The chemical problem at this site on the NinX family protein, a phage protein from Enterobacteriaceae, was that aromatic side chains lay among acidic ones. Covering aromatic rings is generally favorable, but stripping water from a carboxylate is costly unless it gets a polar partner in return. Every structure and binding call here came from prediction, and none was measured.

Target sequence: MKIKTEDLLGIQLDCAAALAIGQKVDFDADTGCLWLEERDVWFTWSPSTEWAQCGPMMENLSISCYQSADPATGKLYHWVGVNELVSPGRRRGLVADNPRTAICRAVVFAKIGHEVDIPDELAEKEPA

Starting minibinder, 76 residues: FSSKELRDLMKKIFRLLQQGKLEDARKVVQDFKRRASKEDVDKIIASLMLLAFNVRNDPPLSGRVITAIYDLRFGN

Backbone model:
Amino acid sequence: MKIKTEDLLGIQLDCAAALAIGQKVDFDADTGCLWLEERDVWFTWSPSTEWAQCGPMMENLSISCYQSADPATGKLYHWVGVNELVSPGRRRGLVADNPRTAICRAVVFAKIGHEVDIPDELAEKEPA
Amino acid sequence: FSSKELRDLMKKIFRLLQQGKLEDARKVVQDFKRRASKEDVDKIIASLMLLAFNVRNDPPLSGRVITAIYDLRFGN
């Protein structure tokens, strides 16, 4: 199932981030978690909610993250993630309500593009 | 044990710990330890250590994960 990168959230975004960095991700319905394996070690994967998993991607892929403010009110209302290594004409900020989601969307956009093919098992669990 | 069997074991252990079924999880761990090589046990310990870190903001769950690590390292 194809989903726009700008619309990715939660477990679908986490799955897309694993695909973007070339990791084999496995969804387990019983735990409700995504699982990765690295060097014979198995662990849950949720970079959109876990800084320890998000931060290395931000560094390795040169993702900038900043807040956007409404100039009329001065209130912060969006986070923006952007890959700094793309040419200026191709640079695109990915907005979100929190910094980890913005960073993960920017990772997916940098490596995959504007749409992602999410495994049917994750898409079928969100019918509405 | 194969990689698939170790993966399925990790999922089973973690599901039981999520549900608060500590004694059921401890039995699964004990049965595994009796049959497993040291290398297999070490892989499961390393995996549980990462899980304990990943759930550190849920102290009851993290504590149950740490108990399973203790059983593998020091339990009979």

The binder's helix 1 lay against target W35, W42 and the acidic stretch from D26 to D30, while helix 3 ran along target D40 to T44. All edits were in the binder, and each mutant was made from the best design so far.

## Mutant 1: R15S/S47L

Binder R15, in helix 1, touched target D30 and T31 and hydrogen-bonded to the D30 backbone. S47, in helix 3, lay against target W42 and hydrogen-bonded to its backbone. Compared with the start, this mutant was predicted to bind far worse. It had no reliable placement on the target, so neither edit could be singled out.

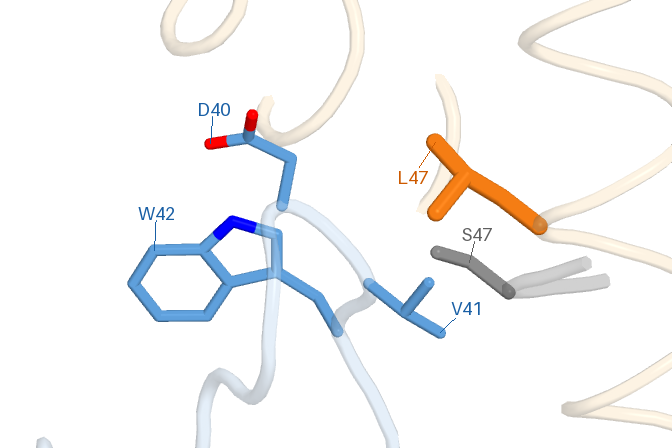
Binder edit S47L, with the old side chain in gray, the new one in orange, and target D40, V41 and W42 in blue. Dashes in these pictures mark polar contacts in a single prediction; some don't hold up in repeat predictions, and the text doesn't count them.

## Mutant 2: R15I/S47I

Isoleucine replaced the same two residues, the backbone partners of target D30 and W42. Computed binding came out much weaker than for the start. Again no dependable complex emerged. Isoleucine's side chain cannot hydrogen-bond, which may have mattered at either position.

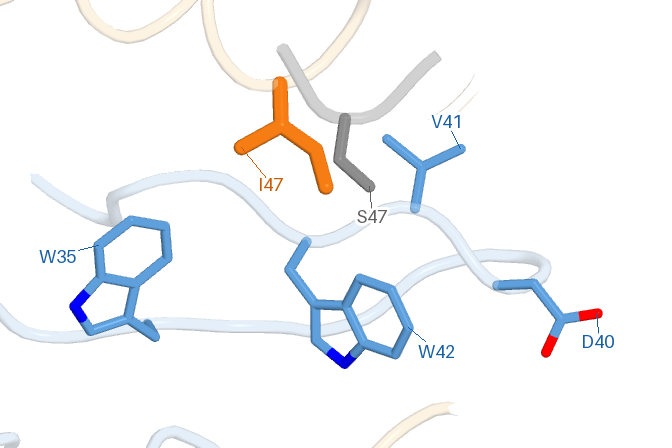
Binder edit S47I beside target W35, D40, V41 and W42.

## Mutant 3: F14Y/S47F

Binder F14, which rested on target T31 and W35, gained a hydroxyl, and S47, beside target W42, became aromatic. In the prediction, this pair severely hindered binding. The docking was too uncertain to read, though a ring may not fit where serine approached the target backbone so closely.

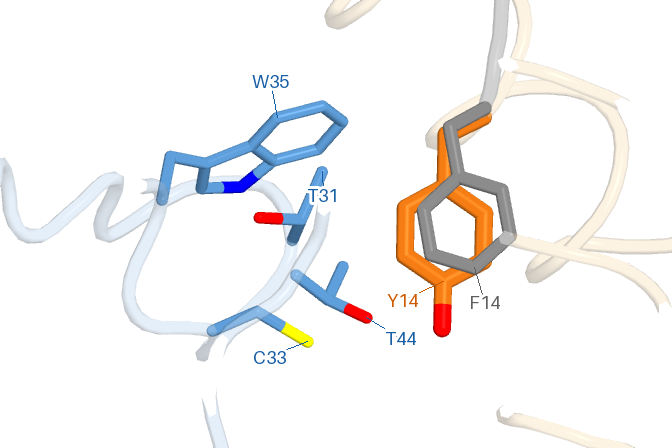
Binder edit F14Y with target T31, C33, W35 and T44.

## Mutant 4: K43H/S47R

Binder K43, in helix 3, formed a salt bridge with target D40, one turn from where S47 met target W42. The computed verdict on replacing both was greatly worsened binding. The model could not place the binder with confidence. Histidine is mostly neutral and arginine is far larger than serine, so lost charge and crowding were both plausible causes.

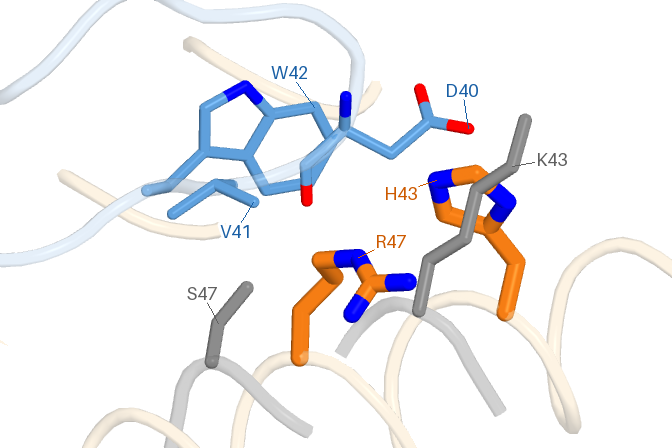
Binder edits S47R and K43H near target D40, V41 and W42.

## Mutant 5: K43H/R56I

Both old residues made salt bridges, binder K43 with target D40 and the binder's loop residue R56 with target E50. The edits were expected to lower affinity sharply. No trustworthy arrangement was found even with S47 intact, perhaps because positive charge had been withdrawn from an acidic surface.

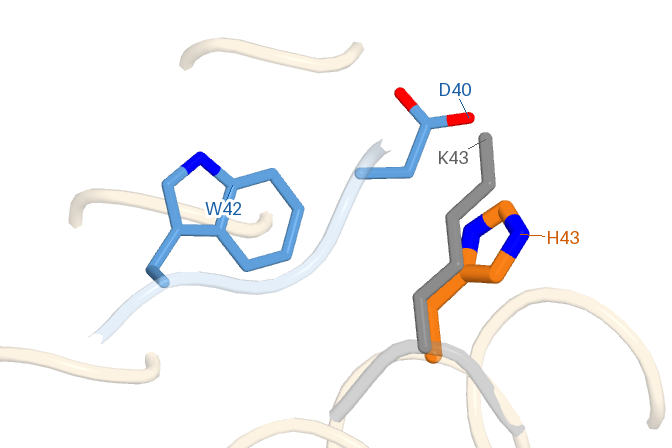
Binder edit K43H with target D40 and W42.

## Mutant 6: R15H/S47V

Histidine replaced binder R15 at the target's D30 and T31 loop, and valine replaced S47 at target W42. The complex was predicted to form far less readily, and its geometry stayed unresolved. Valine is fairly small but branched and lacks a hydroxyl, so even this change at 47 may have been too much, although R15H confounded that reading.

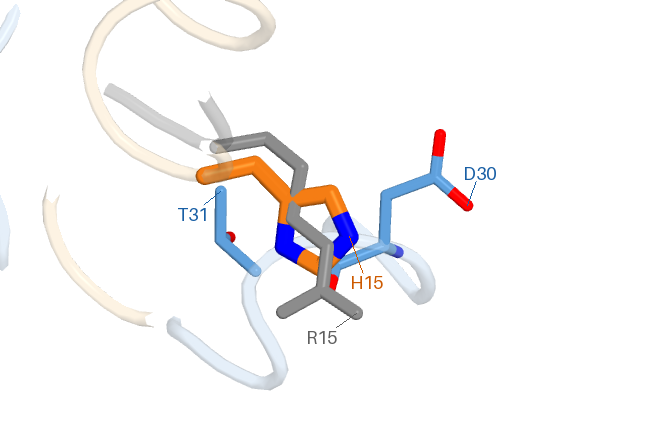
Binder edit R15H beside target D30 and T31.

## Mutant 7: Q18R/K43R

Binder Q18, in helix 1, touched target T31 and hydrogen-bonded to its backbone, while K43 paired with target D40. Against the start, still the best design so far, modelled binding was judged far worse. There was no credible pose to explain why. Evidently, keeping a positive charge at 43 and adding one at 18 was not sufficient.

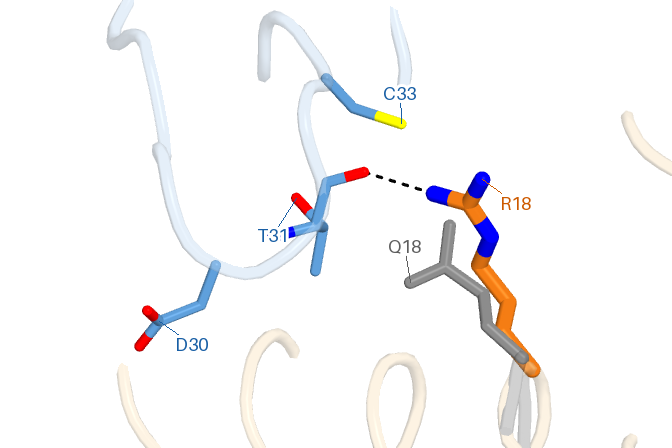
Binder edit Q18R with target D30, T31 and C33.

## Mutant 8: S3K/R15A

Binder S3, early in helix 1, only grazed target W42, whereas R15 lay on target D30 and T31 and bonded to the D30 backbone. Predicted binding came out stronger, and this became the best design so far.

K3 formed a salt bridge with target D40. A15 kept contact with target D30 without the hydrogen bond, and binder A46 lost touch with target V41. The new charge pair was a plausible source of the gain, but the edits came together. Arginine at 15 was at least dispensable here.

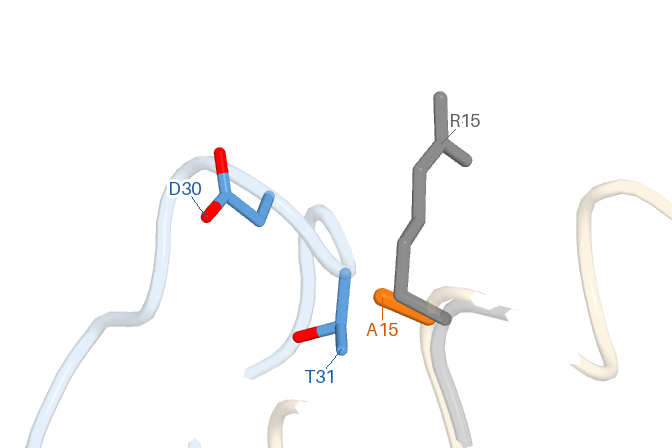
Binder edit R15A next to target D30 and T31.

## Mutant 9: K3S/L50K

Binder K3, now paired with target D40, reverted to serine, and L50, in helix 3 against target V41 and F43, became lysine. The combination was roughly binding-neutral in the prediction and was not carried forward.

S3 hydrogen-bonded to target D40, and K50 still lay on target V41 and F43, presumably through its hydrocarbon stem. Either both positions were tolerant or the effects cancelled, which cautioned against crediting K3 alone for the previous gain.

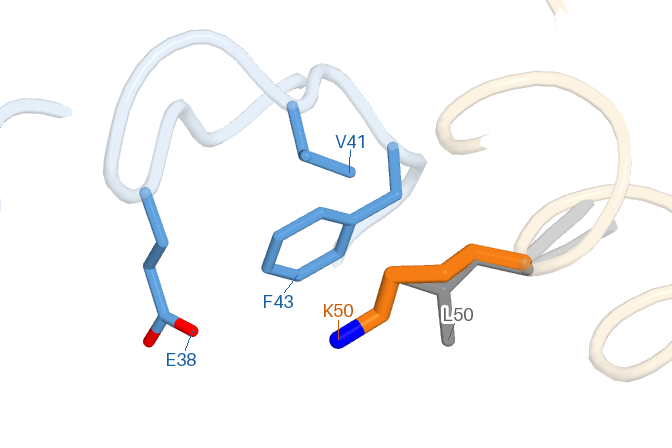
Binder edit L50K with target E38, V41 and F43.

## Mutant 10: K11E/A15T

Binder K11, in helix 1, made a salt bridge with target D26 and lay across D28 and W35. A15 touched target D30. The predicted verdict was worsened binding, so the pair was dropped.

E11 still met target D28 and W35, but now held a negative charge close to D28, and T15 only brushed the target. Binder K3 gained a salt bridge with target E37, while M10 lost target W42 and L51 lost target F43 and T44. Charge repulsion was the likeliest cause, though threonine may have contributed.

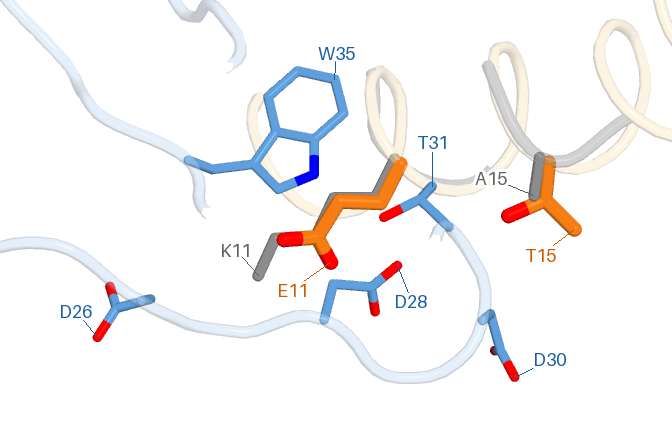
Binder edits K11E and A15T among target D26, D28, D30, T31 and W35.

## Mutant 11: R7A/K43L

Binder R7, in helix 1, leaned on target W42, and K43 paired with target D40. These edits were expected to reduce affinity greatly and were not kept.

A7 and L43 still touched the same partners, but the salt bridge from 43 was gone. Binder L6 also lost target W42, and L51 lost target F43. Removing two positive charges probably weakened attraction to the site, with looser packing adding to the cost.

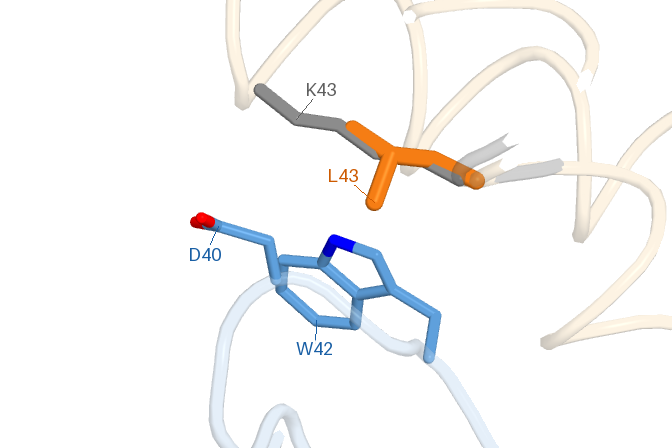
Binder edit K43L beside target D40 and W42.

## Mutant 12: L50V/Y70D

Binder L50 covered target V41 and F43, while Y70, in helix 4, had no consistent contact with the target. With these edits the complex was predicted to form more readily, making this the best design so far.

V50 retained only target F43, and D70 made no steady contact either. The contacts did not explain the improvement.

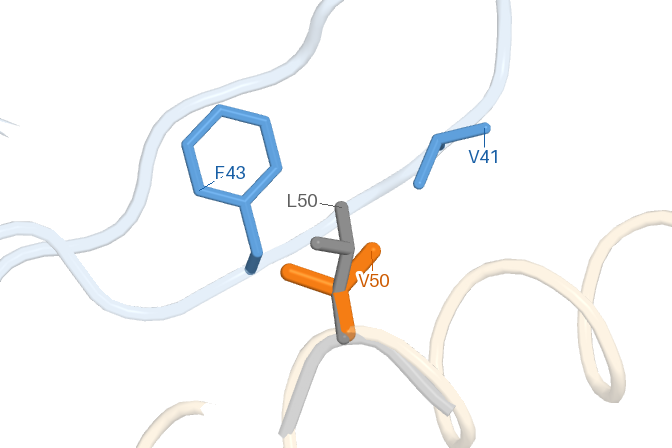
Binder edit L50V with target V41 and F43.

## Mutant 13: K11Y/N54L

Binder K11 paired with target D26 and lay over D28 and W35. N54, in helix 3, hydrogen-bonded to the backbone and side chain of target T44. Modelled binding was judged better than for the best design so far, and both edits were carried forward.

Y11 hydrogen-bonded to target D26 and kept D28 and W35 as neighbors. L54 settled against target E50 and Q53, and binder K3 gained a salt bridge with target E37. Tyrosine may have suited this mixed patch by offering a ring to the tryptophan and a hydroxyl to the carboxylate, but leucine's new packing could equally have helped.

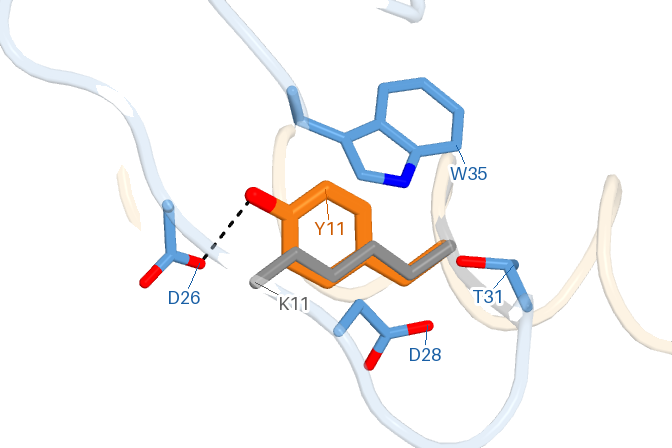
Binder edit K11Y with target D26, D28, T31 and W35.

## Mutant 14: F14Q/A15K

Binder F14 by now sat against target T31, W35 and T44, with A15 on target D30. Computed binding came out far weaker than for the best design so far.

Q14 kept only target W35, and K15 touched target D30 without forming a salt bridge. Binder Q18 lost its hold on target T31, and K3 lost target W42. Loss of the phenyl ring probably loosened helix 1 on the target, although the lysine could not be cleared of blame.

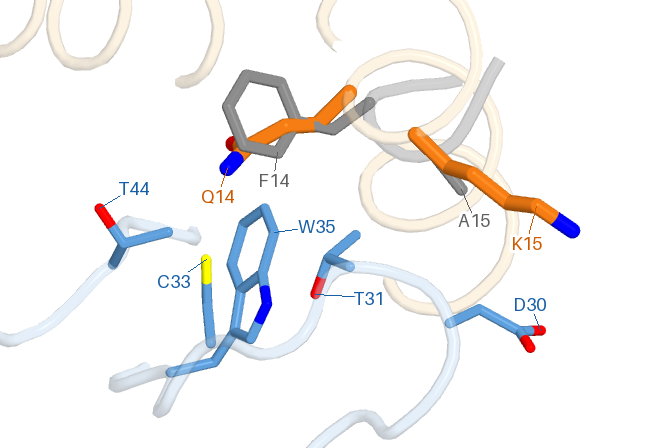
Binder edits F14Q and A15K near target D30, T31, C33, W35 and T44.

## Mutant 15: L51Y/F53H

In helix 3, binder L51 nestled among target W35, F43 and T44, and F53 rested on target A52. The pair was predicted to hinder binding severely.

Y51 had no stable target contact, and H53 scarcely reached target A52. Binder F14 picked up target C33, but M10 lost target W42, A15 lost target D30, and Q18 lost its bond to the target T31 backbone. These changes in helix 1 suggested that the whole binder had shifted, perhaps because tyrosine did not fit leucine's space.

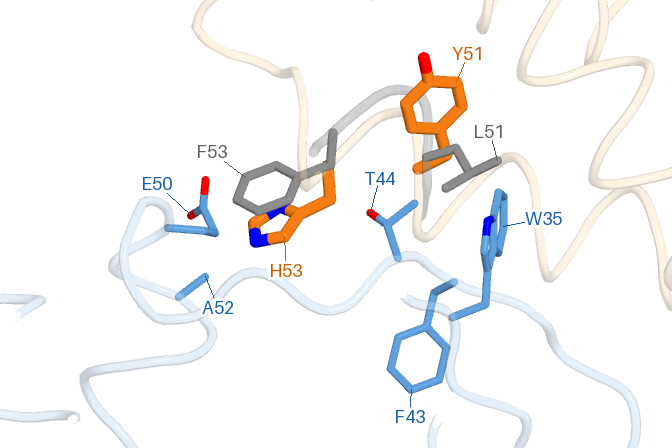
Binder edits L51Y and F53H with target W35, F43, T44, E50 and A52.

## Mutant 16: M10D/K43Y

Binder M10, in helix 1, spanned target W35 and W42, and K43 held its salt bridge with target D40. The computed verdict was much poorer binding, with no reliable bound structure. Burying a carboxylate against tryptophans would probably be costly, as might losing the charge at 43.

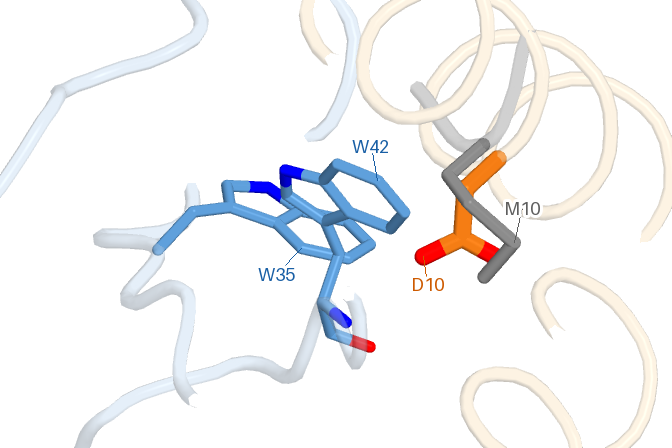
Binder edit M10D, with the mutant laid onto the earlier design's pose, beside target W35 and W42.

## Mutant 17: Y11R/L54H

Binder Y11 hydrogen-bonded to target D26 and touched D28 and W35, while L54 lay against target E50 and Q53. The edits were expected to lower affinity and were not kept.

R11 made a salt bridge with target D26 and retained the other neighbors. H54 touched target F43 and E50 and hydrogen-bonded to T44, while binder K3 lost its bridge to target E37. The new polar contacts apparently did not repay what was given up, though the cost could not be assigned to either edit.

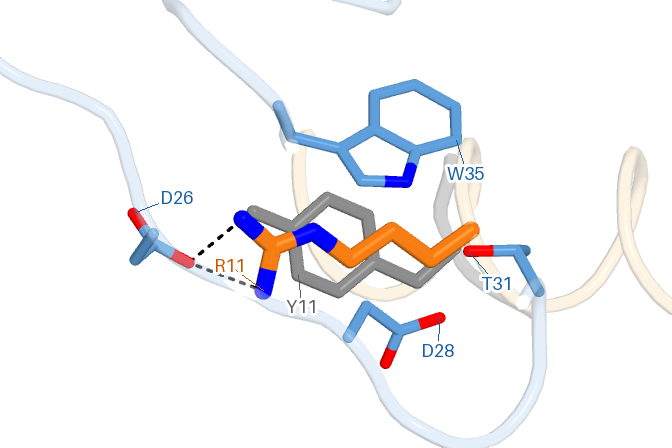
Binder edit Y11R with target D26, D28, T31 and W35.

## What the predictions favor

The best design overall was mutant 13, carrying S3K/K11Y/R15A/L50V/N54L/Y70D. It was predicted to bind far better than the start, with a confidently modelled interface.

Final sequence: FSKKELRDLMYKIFALLQQGKLEDARKVVQDFKRRASKEDVDKIIASLMVLAFLVRNDPPLSGRVITAIDDLRFGN

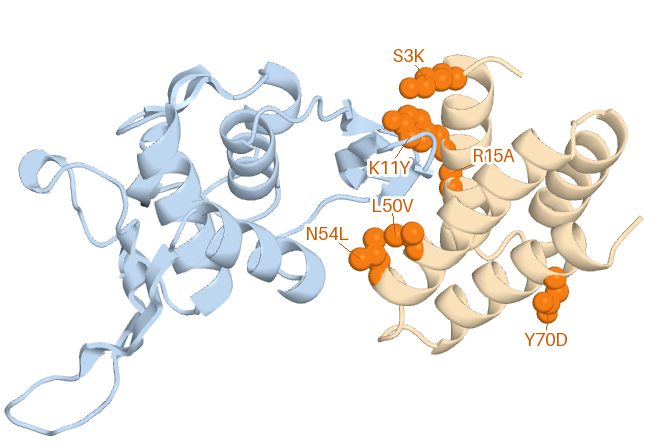
The whole final complex, with the target in pale blue, the binder in pale orange, and side chains that differ from the start as orange spheres.

The predictions favored a nonpolar center, with binder M10, F14 and L51 covering target W35 and its neighbors, V50 on target F43, and F53 on target A52. Around it they favored positive side chains facing the target's acids: binder K3 with E37 and D40, R7 with D26, K43 with D40, and R56 with E50. Binder S47 and Q18 supplied hydrogen bonds to the target backbone. Tyrosine at 11 together with leucine at 54 beat the more polar pairs tried, and alanine sufficed at 15.

The main things to avoid were larger side chains at 47, replacement of K43 (even by arginine), acids at 10 or 11, and more polar residues at 14 or 51. Since every mutant carried two edits, these remain inferences, best supported at 43 and 47, where the pattern recurred with different partners. Extra positive charge was no guarantee of better predicted binding, and the favored designs kept their charge pairs around an intact nonpolar center.